# Mutating a minibinder against methyltransferase type 11

The target is methyltransferase type 11 from Gammaproteobacteria, possibly a single domain of the protein.

Target sequence: MISIARNKHPDVNFIHGDICEHQITDKYDFITAWDSIWHVPLNEQRNVITKIVEMLNPGGVFIFSFGGTDEQGEHTNSVMGPEVYYSTLGTHGFLQLFIELGCVIRHLEFDQYPELHTYLIVEQSSV

Starting minibinder: MKKETFEKYAKYLAEKTGLTEEEVKKELEESMNSGYKIPLVSGKNSPKSLVLEINSDGSLKIVR

All structures and outcomes here are computer predictions, and none has been confirmed by experiment.

## Glutamate in place of Tyr12

Tyr12, in the binder's first helix, only grazes the target's Arg106 and Glu123. With glutamate there, predicted binding is improved, and this variant becomes the reference, the design on which further mutations are made.

Glu12 has no lasting target contact. The binder's Lys16 settles against target Glu123, while its Thr17 leaves target Phe30, so the benefit may be indirect.

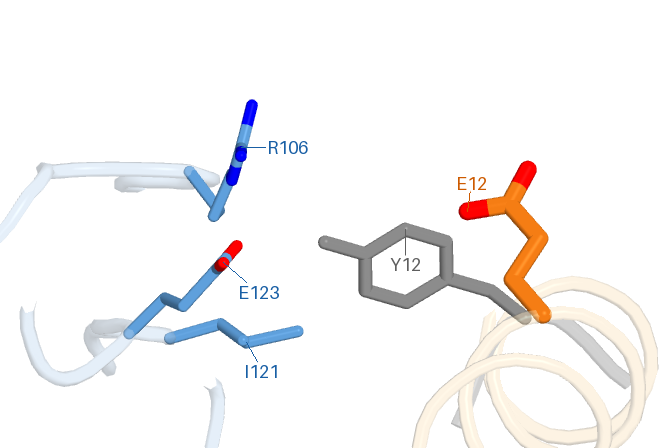
Glutamate in place of Tyr12 near target Arg106, Ile121 and Glu123, with the old side chain gray, the new one orange and target residues blue. Each close-up shows one of several predicted models, with close polar atoms joined by dashes; the description keeps to bonds found in a majority of the models.

## Asparagine in place of Leu40

Leu40, on the binder's first strand, nestles against the target's Tyr28, Ile31 and Met55. The asparagine variant is a far poorer predicted binder.

The model can no longer place it on the target with confidence. A polar amide is probably ill suited to this greasy patch, so leucine stays.

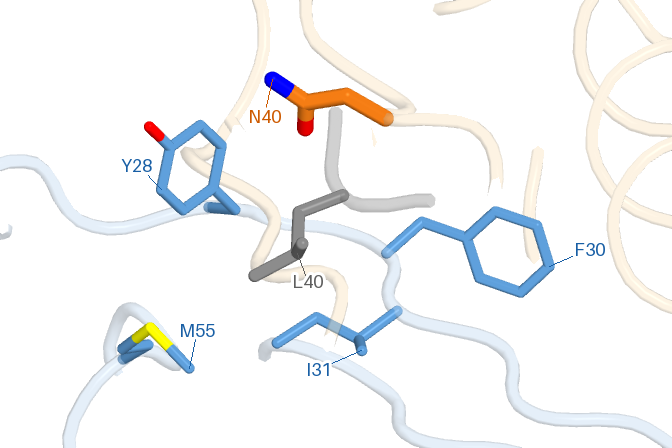
Asparagine in place of Leu40, overlaid on the reference pose with target Tyr28, Phe30, Ile31 and Met55.

## Serine in place of Ile38

On the same strand, Ile38 rests against the target's Ala33. Serine reduces predicted binding sharply and is dropped.

No reliable arrangement of the complex emerges. Serine likely gives up both the nonpolar bulk and the strand preference of isoleucine.

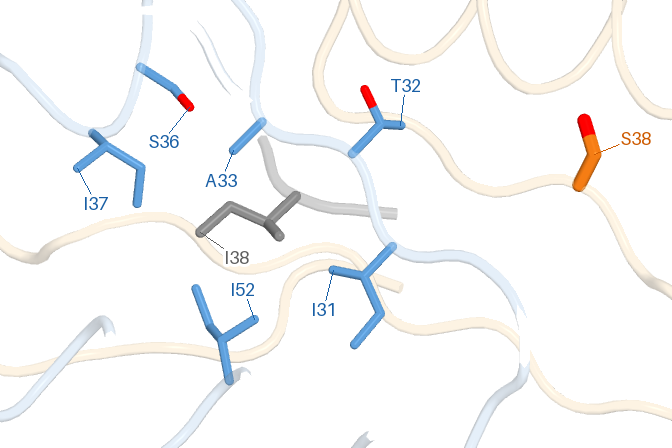
Serine in place of Ile38, overlaid on the reference pose with target Ile31, Thr32, Ala33, Ser36, Ile37 and Ile52.

## Aspartate in place of Ser59

Ser59, on the binder's third strand, brushes the target's Ile15. Aspartate makes a poorer predicted binder, and the reference stands.

The new carboxylate lies near target Asp18, suggesting repulsion between like charges. The binder's Lys16 also stops resting against target Glu123.

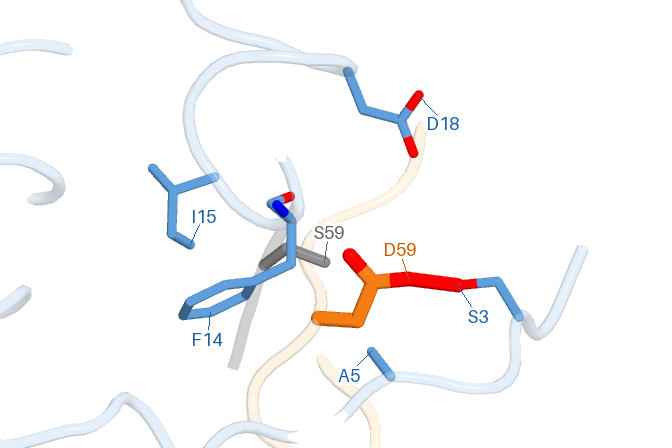
Aspartate in place of Ser59, with target Ser3, Ala5, Phe14, Ile15 and Asp18.

## Alanine in place of Val41

Val41, in the binder's first strand, forms backbone hydrogen bonds with the target's Asp29 and Phe30 and leans on the Phe30 ring. Predicted binding is greatly reduced with alanine, so valine remains.

The variant's position on the target becomes uncertain. Alanine could make the same backbone bonds, which suggests that valine's branched side chain matters, both covering the ring and favoring an extended strand.

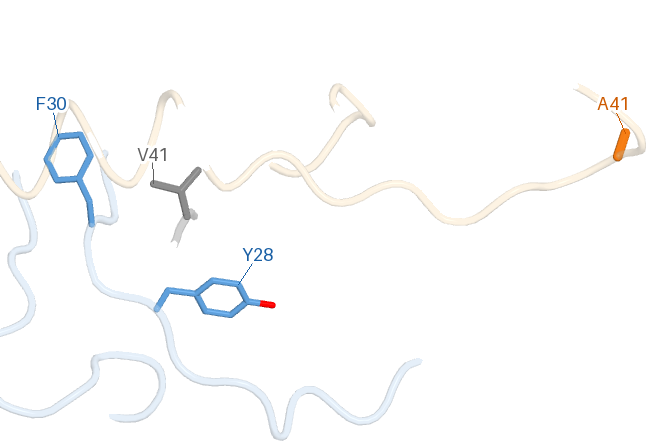
Alanine in place of Val41, overlaid on the reference pose with target Tyr28 and Phe30.

## Methionine in place of Ser42

Next along the strand, Ser42 sits against the target's Tyr28. The methionine variant is a much poorer predicted binder and is set aside.

Met42 still meets Tyr28, but the binder shifts: its Leu19 loses target Phe30, and its Lys16 moves away from target Arg106 and Glu123. There may be too little room for a long side chain.

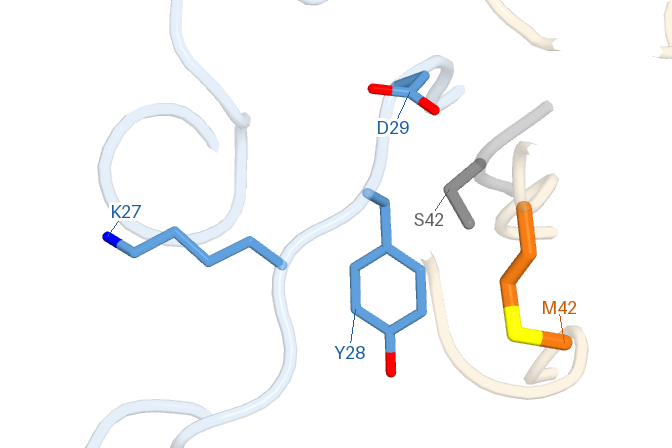
Methionine in place of Ser42, with target Lys27, Tyr28 and Asp29.

## Histidine in place of Pro39

The binder's Pro39, also in the first strand, lies against the target's Thr32 and shares a backbone hydrogen bond with it. Histidine improves predicted binding and joins Glu12 in the reference.

The backbone bond survives, and the binder's Lys37 gains one to target Ser36, although its Ser31 loses contacts with Thr32. Histidine may let this end of the strand settle more favorably than rigid proline does.

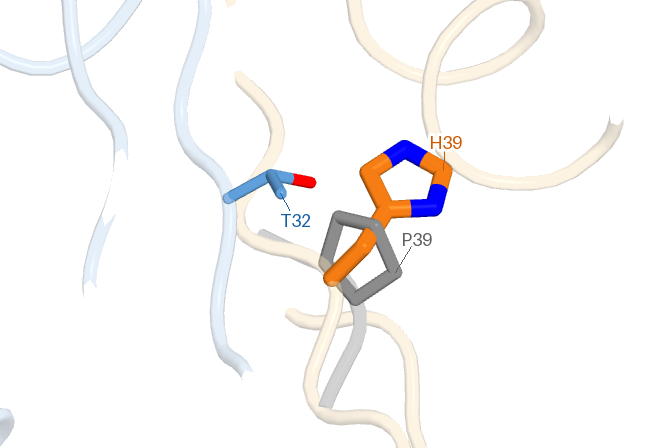
Histidine in place of Pro39, beside target Thr32.

## Serine in place of Asp57

Asp57, in a binder loop, makes only glancing contact with the target's Pro41. Predicted binding is essentially unchanged with serine, and the mutation is not kept.

Ser57 is just as peripheral. A backbone hydrogen bond appears between binder Tyr36 and target Asp35, without evident benefit.

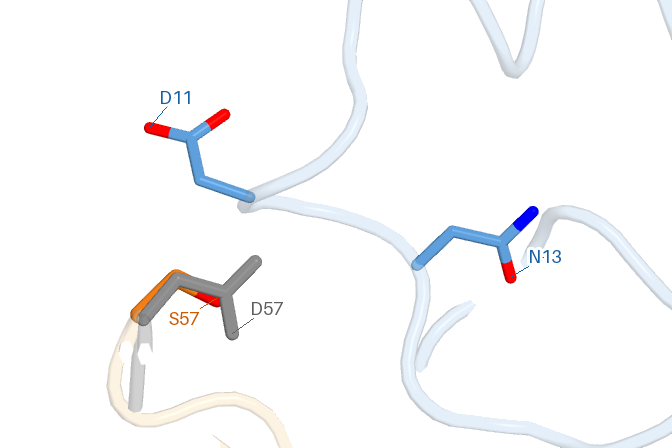
Serine in place of Asp57, with target Asp11 and Asn13.

## Glutamate in place of Ser31

Ser31, in the binder's second helix, hydrogen-bonds to the target's Thr32. Glutamate yields a far poorer predicted binder, so serine is retained.

Glu31 presses against target Thr32, Ala33 and Trp34 and bonds to the Trp34 backbone, while binder Tyr9 loses target His107. Burying a larger, charged group here probably costs more than the added contacts repay.

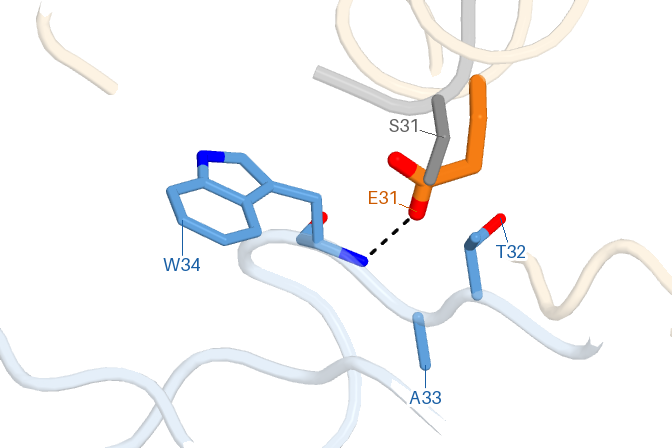
Glutamate in place of Ser31, with target Thr32, Ala33 and Trp34.

## Glutamate in place of Lys2

Near the binder's N-terminus, Lys2 forms a salt bridge with the target's Glu109. Reversing the charge leaves predicted binding about the same, and the reference keeps lysine.

Glu2 now sits near a like charge with no clear penalty. Perhaps a flexible chain end and surrounding water soften both attraction and repulsion.

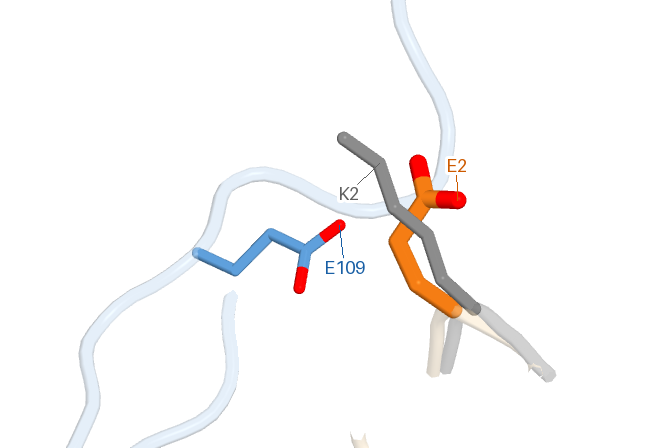
Glutamate in place of Lys2, beside target Glu109.

## Leucine in place of Lys48

Lys48, on the binder's second strand, lies along the target's Asp26. The leucine variant is neither a better nor a poorer predicted binder, and is not adopted.

Leu48 touches both Asp26 and Tyr28 of the target, so the positive charge appears dispensable.

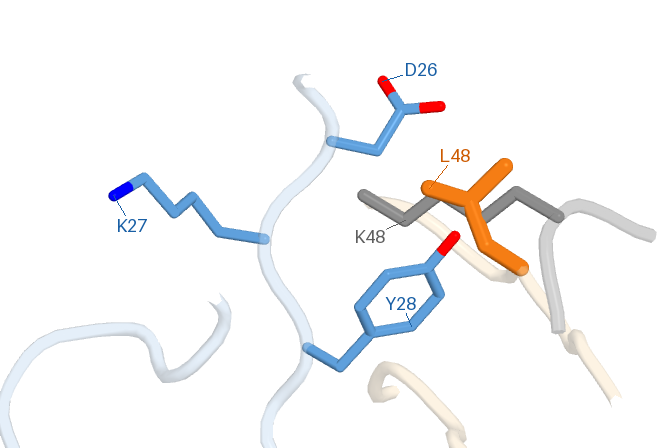
Leucine in place of Lys48, with target Asp26, Lys27 and Tyr28.

## Histidine in place of Gly35

Gly35, in the loop before the binder's first strand, skims the target's Trp34, Asp35 and Ser36. With histidine, the design is a better predicted binder and becomes the reference.

His35 itself only brushes Asp35 and Ser36. Elsewhere, binder Tyr36 gains a backbone hydrogen bond to target Ser36, binder Leu60 gains one to target Glu21, and binder Ile38 leaves target Ala33. Replacing flexible glycine may steady the loop.

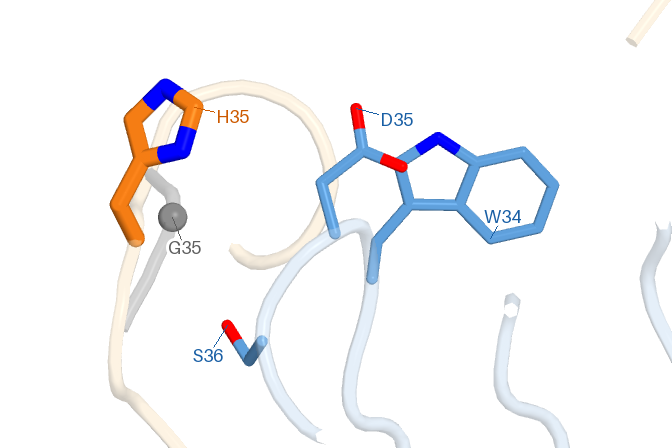
Histidine in place of Gly35, with target Trp34, Asp35 and Ser36.

## Glutamine in place of Leu52

Leu52, on the binder's second strand, contacts the target's Ile24 and Met55. Predicted binding is reduced with glutamine, and leucine stays.

Gln52 finds no stable partner. Binder Leu50 also loses target Ile24, and the second helix loses contacts with target Phe30 and Trp34. A polar side chain seems to loosen a hydrophobic cluster.

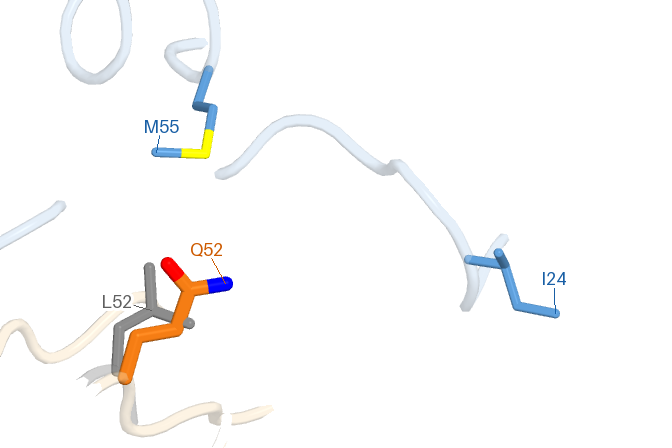
Glutamine in place of Leu52, with target Ile24 and Met55.

## Aspartate in place of Ser34

The binder's loop residue Ser34 has only faint contact with the target's Trp34 and Ser36. Aspartate leaves predicted binding unchanged and is not carried forward.

Asp34 is equally distant, probably leaving its charge in water.

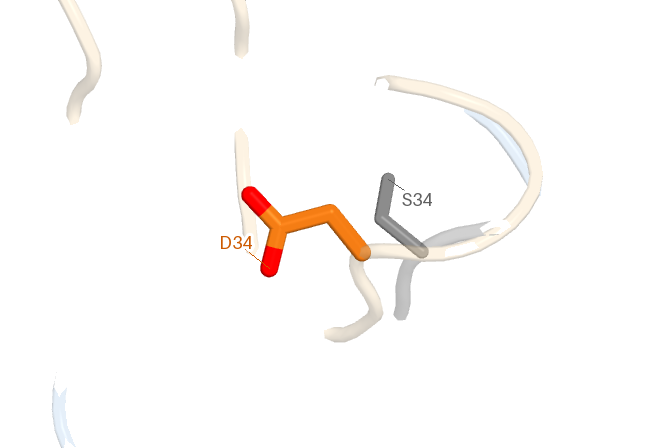
Aspartate in place of Ser34, with no target residue near enough to draw.

## Leucine in place of Tyr9

Tyr9, in the binder's first helix, rests on the target's His107 and Ile121. Leucine improves predicted binding and enters the reference.

Leu9 keeps Ile121 and trades His107 for target Ile63. Binder Lys16 gains a hydrogen bond to the backbone of target Gly59, and binder Thr17 regains target Phe30, though the second helix loses contacts with Phe30 and Trp34. The smaller aliphatic side chain may fit the isoleucines better and let the first helix settle closer.

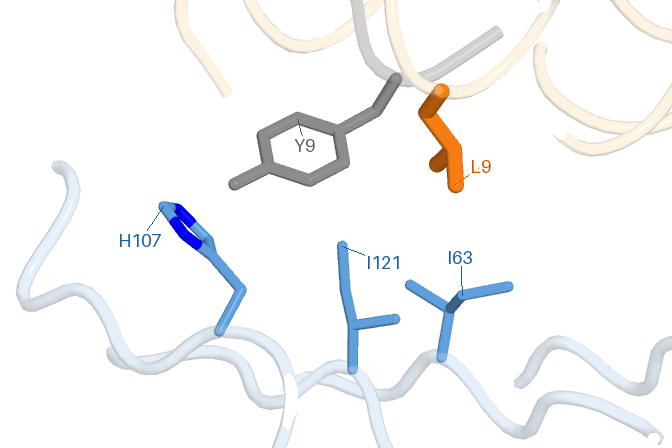
Leucine in place of Tyr9, with target Ile63, His107 and Ile121.

## Alanine in place of Ser34

Binder Ser34 still sits at the fringe of the target's Trp34 and Ser36. Predicted binding holds level with alanine, and serine remains.

Ala34 hardly reaches the target either. Together with the aspartate variant, this suggests a tolerant position.

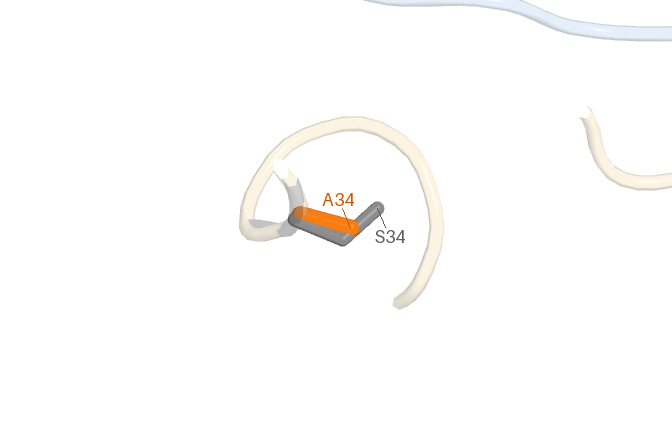
Alanine in place of Ser34, with no target residue within drawing range.

## Lysine in place of His39

The binder's His39 pairs with the target's Thr32 through a backbone hydrogen bond. The lysine variant is a poorer predicted binder, so histidine is kept.

Lys39 preserves that bond, but binder Tyr36 loses its backbone bond to target Ser36. Since proline, histidine and lysine all pair with Thr32, their differences may arise in the adjoining loop; the direct contacts do not explain them.

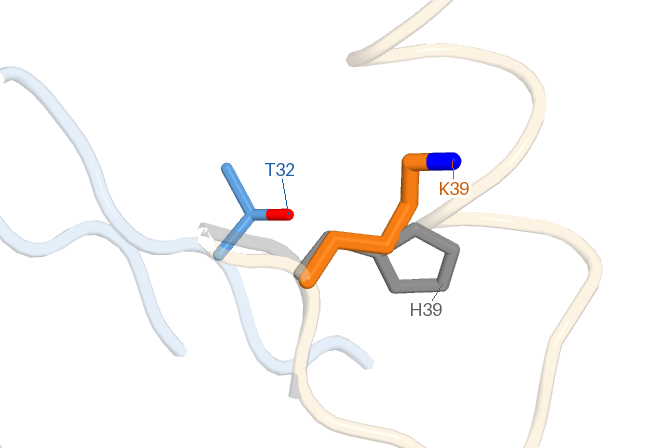
Lysine in place of His39, beside target Thr32.

## Leucine in place of His35

In the current reference, the binder's His35 hydrogen-bonds to the backbone of the target's Asp35. Leucine makes no real difference to predicted binding and is not adopted.

Leu35 only grazes target Asp35 and Ser36, so the bond appears expendable. The earlier gain may owe more to removing glycine than to histidine's chemistry.

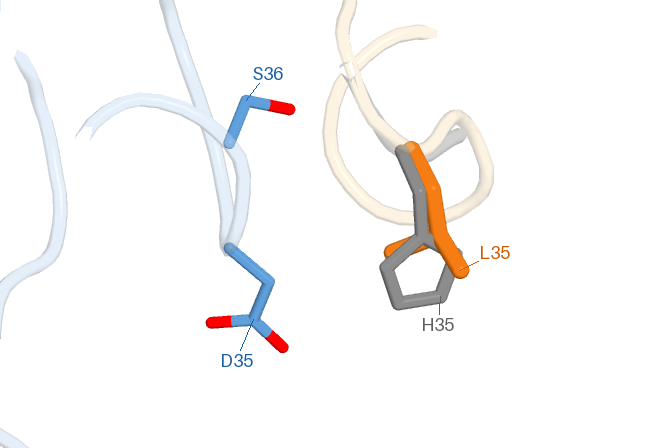
Leucine in place of His35, with target Asp35 and Ser36.

## Serine in place of Lys48

Binder Lys48 now touches the target's Asp26 and Tyr28 and hydrogen-bonds to the backbone of its Lys27. With serine, predicted binding is about the same, and the reference stands.

Ser48 retains only a light touch on Tyr28. As with leucine, the result suggests that lysine's contacts add little.

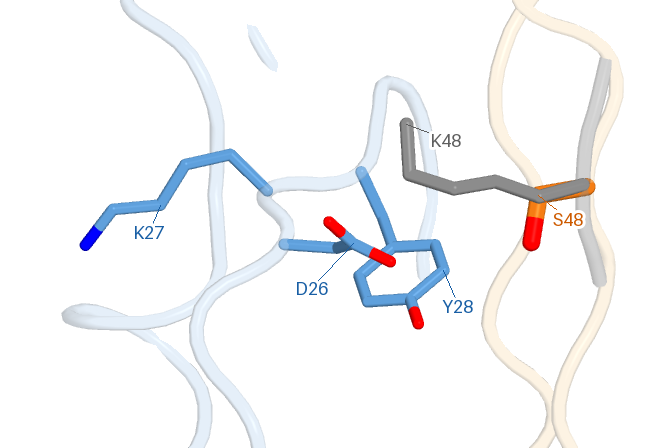
Serine in place of Lys48, with target Asp26, Lys27 and Tyr28.

## The final design

The best design carries leucine in place of Tyr9, glutamate in place of Tyr12, and histidine in place of both Gly35 and Pro39. It is a far better predicted binder than the starting design, with a confidently modelled interface.

Final sequence: MKKETFEKLAKELAEKTGLTEEEVKKELEESMNSHYKIHLVSGKNSPKSLVLEINSDGSLKIVR

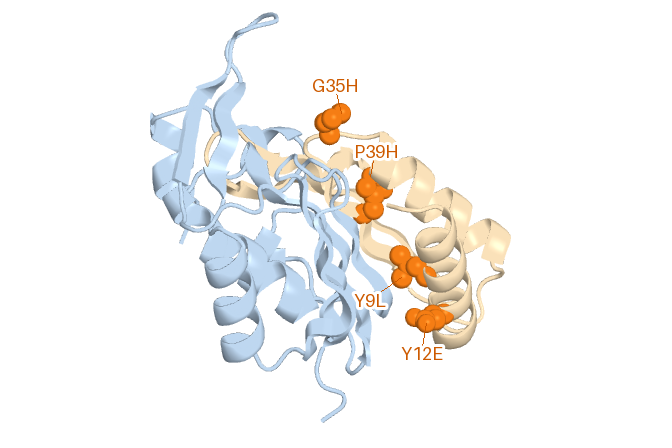
The whole final complex, with the target pale blue, the binder pale orange and the mutated side chains as orange spheres.

## What this target wants from a binder

The predictions favor a binder strand that pairs with the backbone of the target's Asp29, Phe30 and Thr32, supported by hydrophobic side chains at binder Ile38, Leu40 and Val41. On the next strand, binder Leu52 extends that nonpolar surface to target Ile24. In the first helix, leucine is favored over tyrosine at position 9, facing target Ile63 and Ile121.

Small residues suit binder positions 31 and 42, where serine does far better than the larger replacements tried. The predictions also prefer glutamate to tyrosine at binder position 12, histidine to proline or lysine at 39, and histidine to glycine at 35, where leucine serves about as well. These preferences seem largely indirect.

Binder positions 2, 34, 48 and 57 tolerate the mutations tried, even where a salt bridge or hydrogen bond is lost. What the predictions disfavor is shrinking the strand's hydrophobic anchors or making them polar, crowding the two close-fitting serines, and placing a negative charge at binder position 59, near the target's Asp18.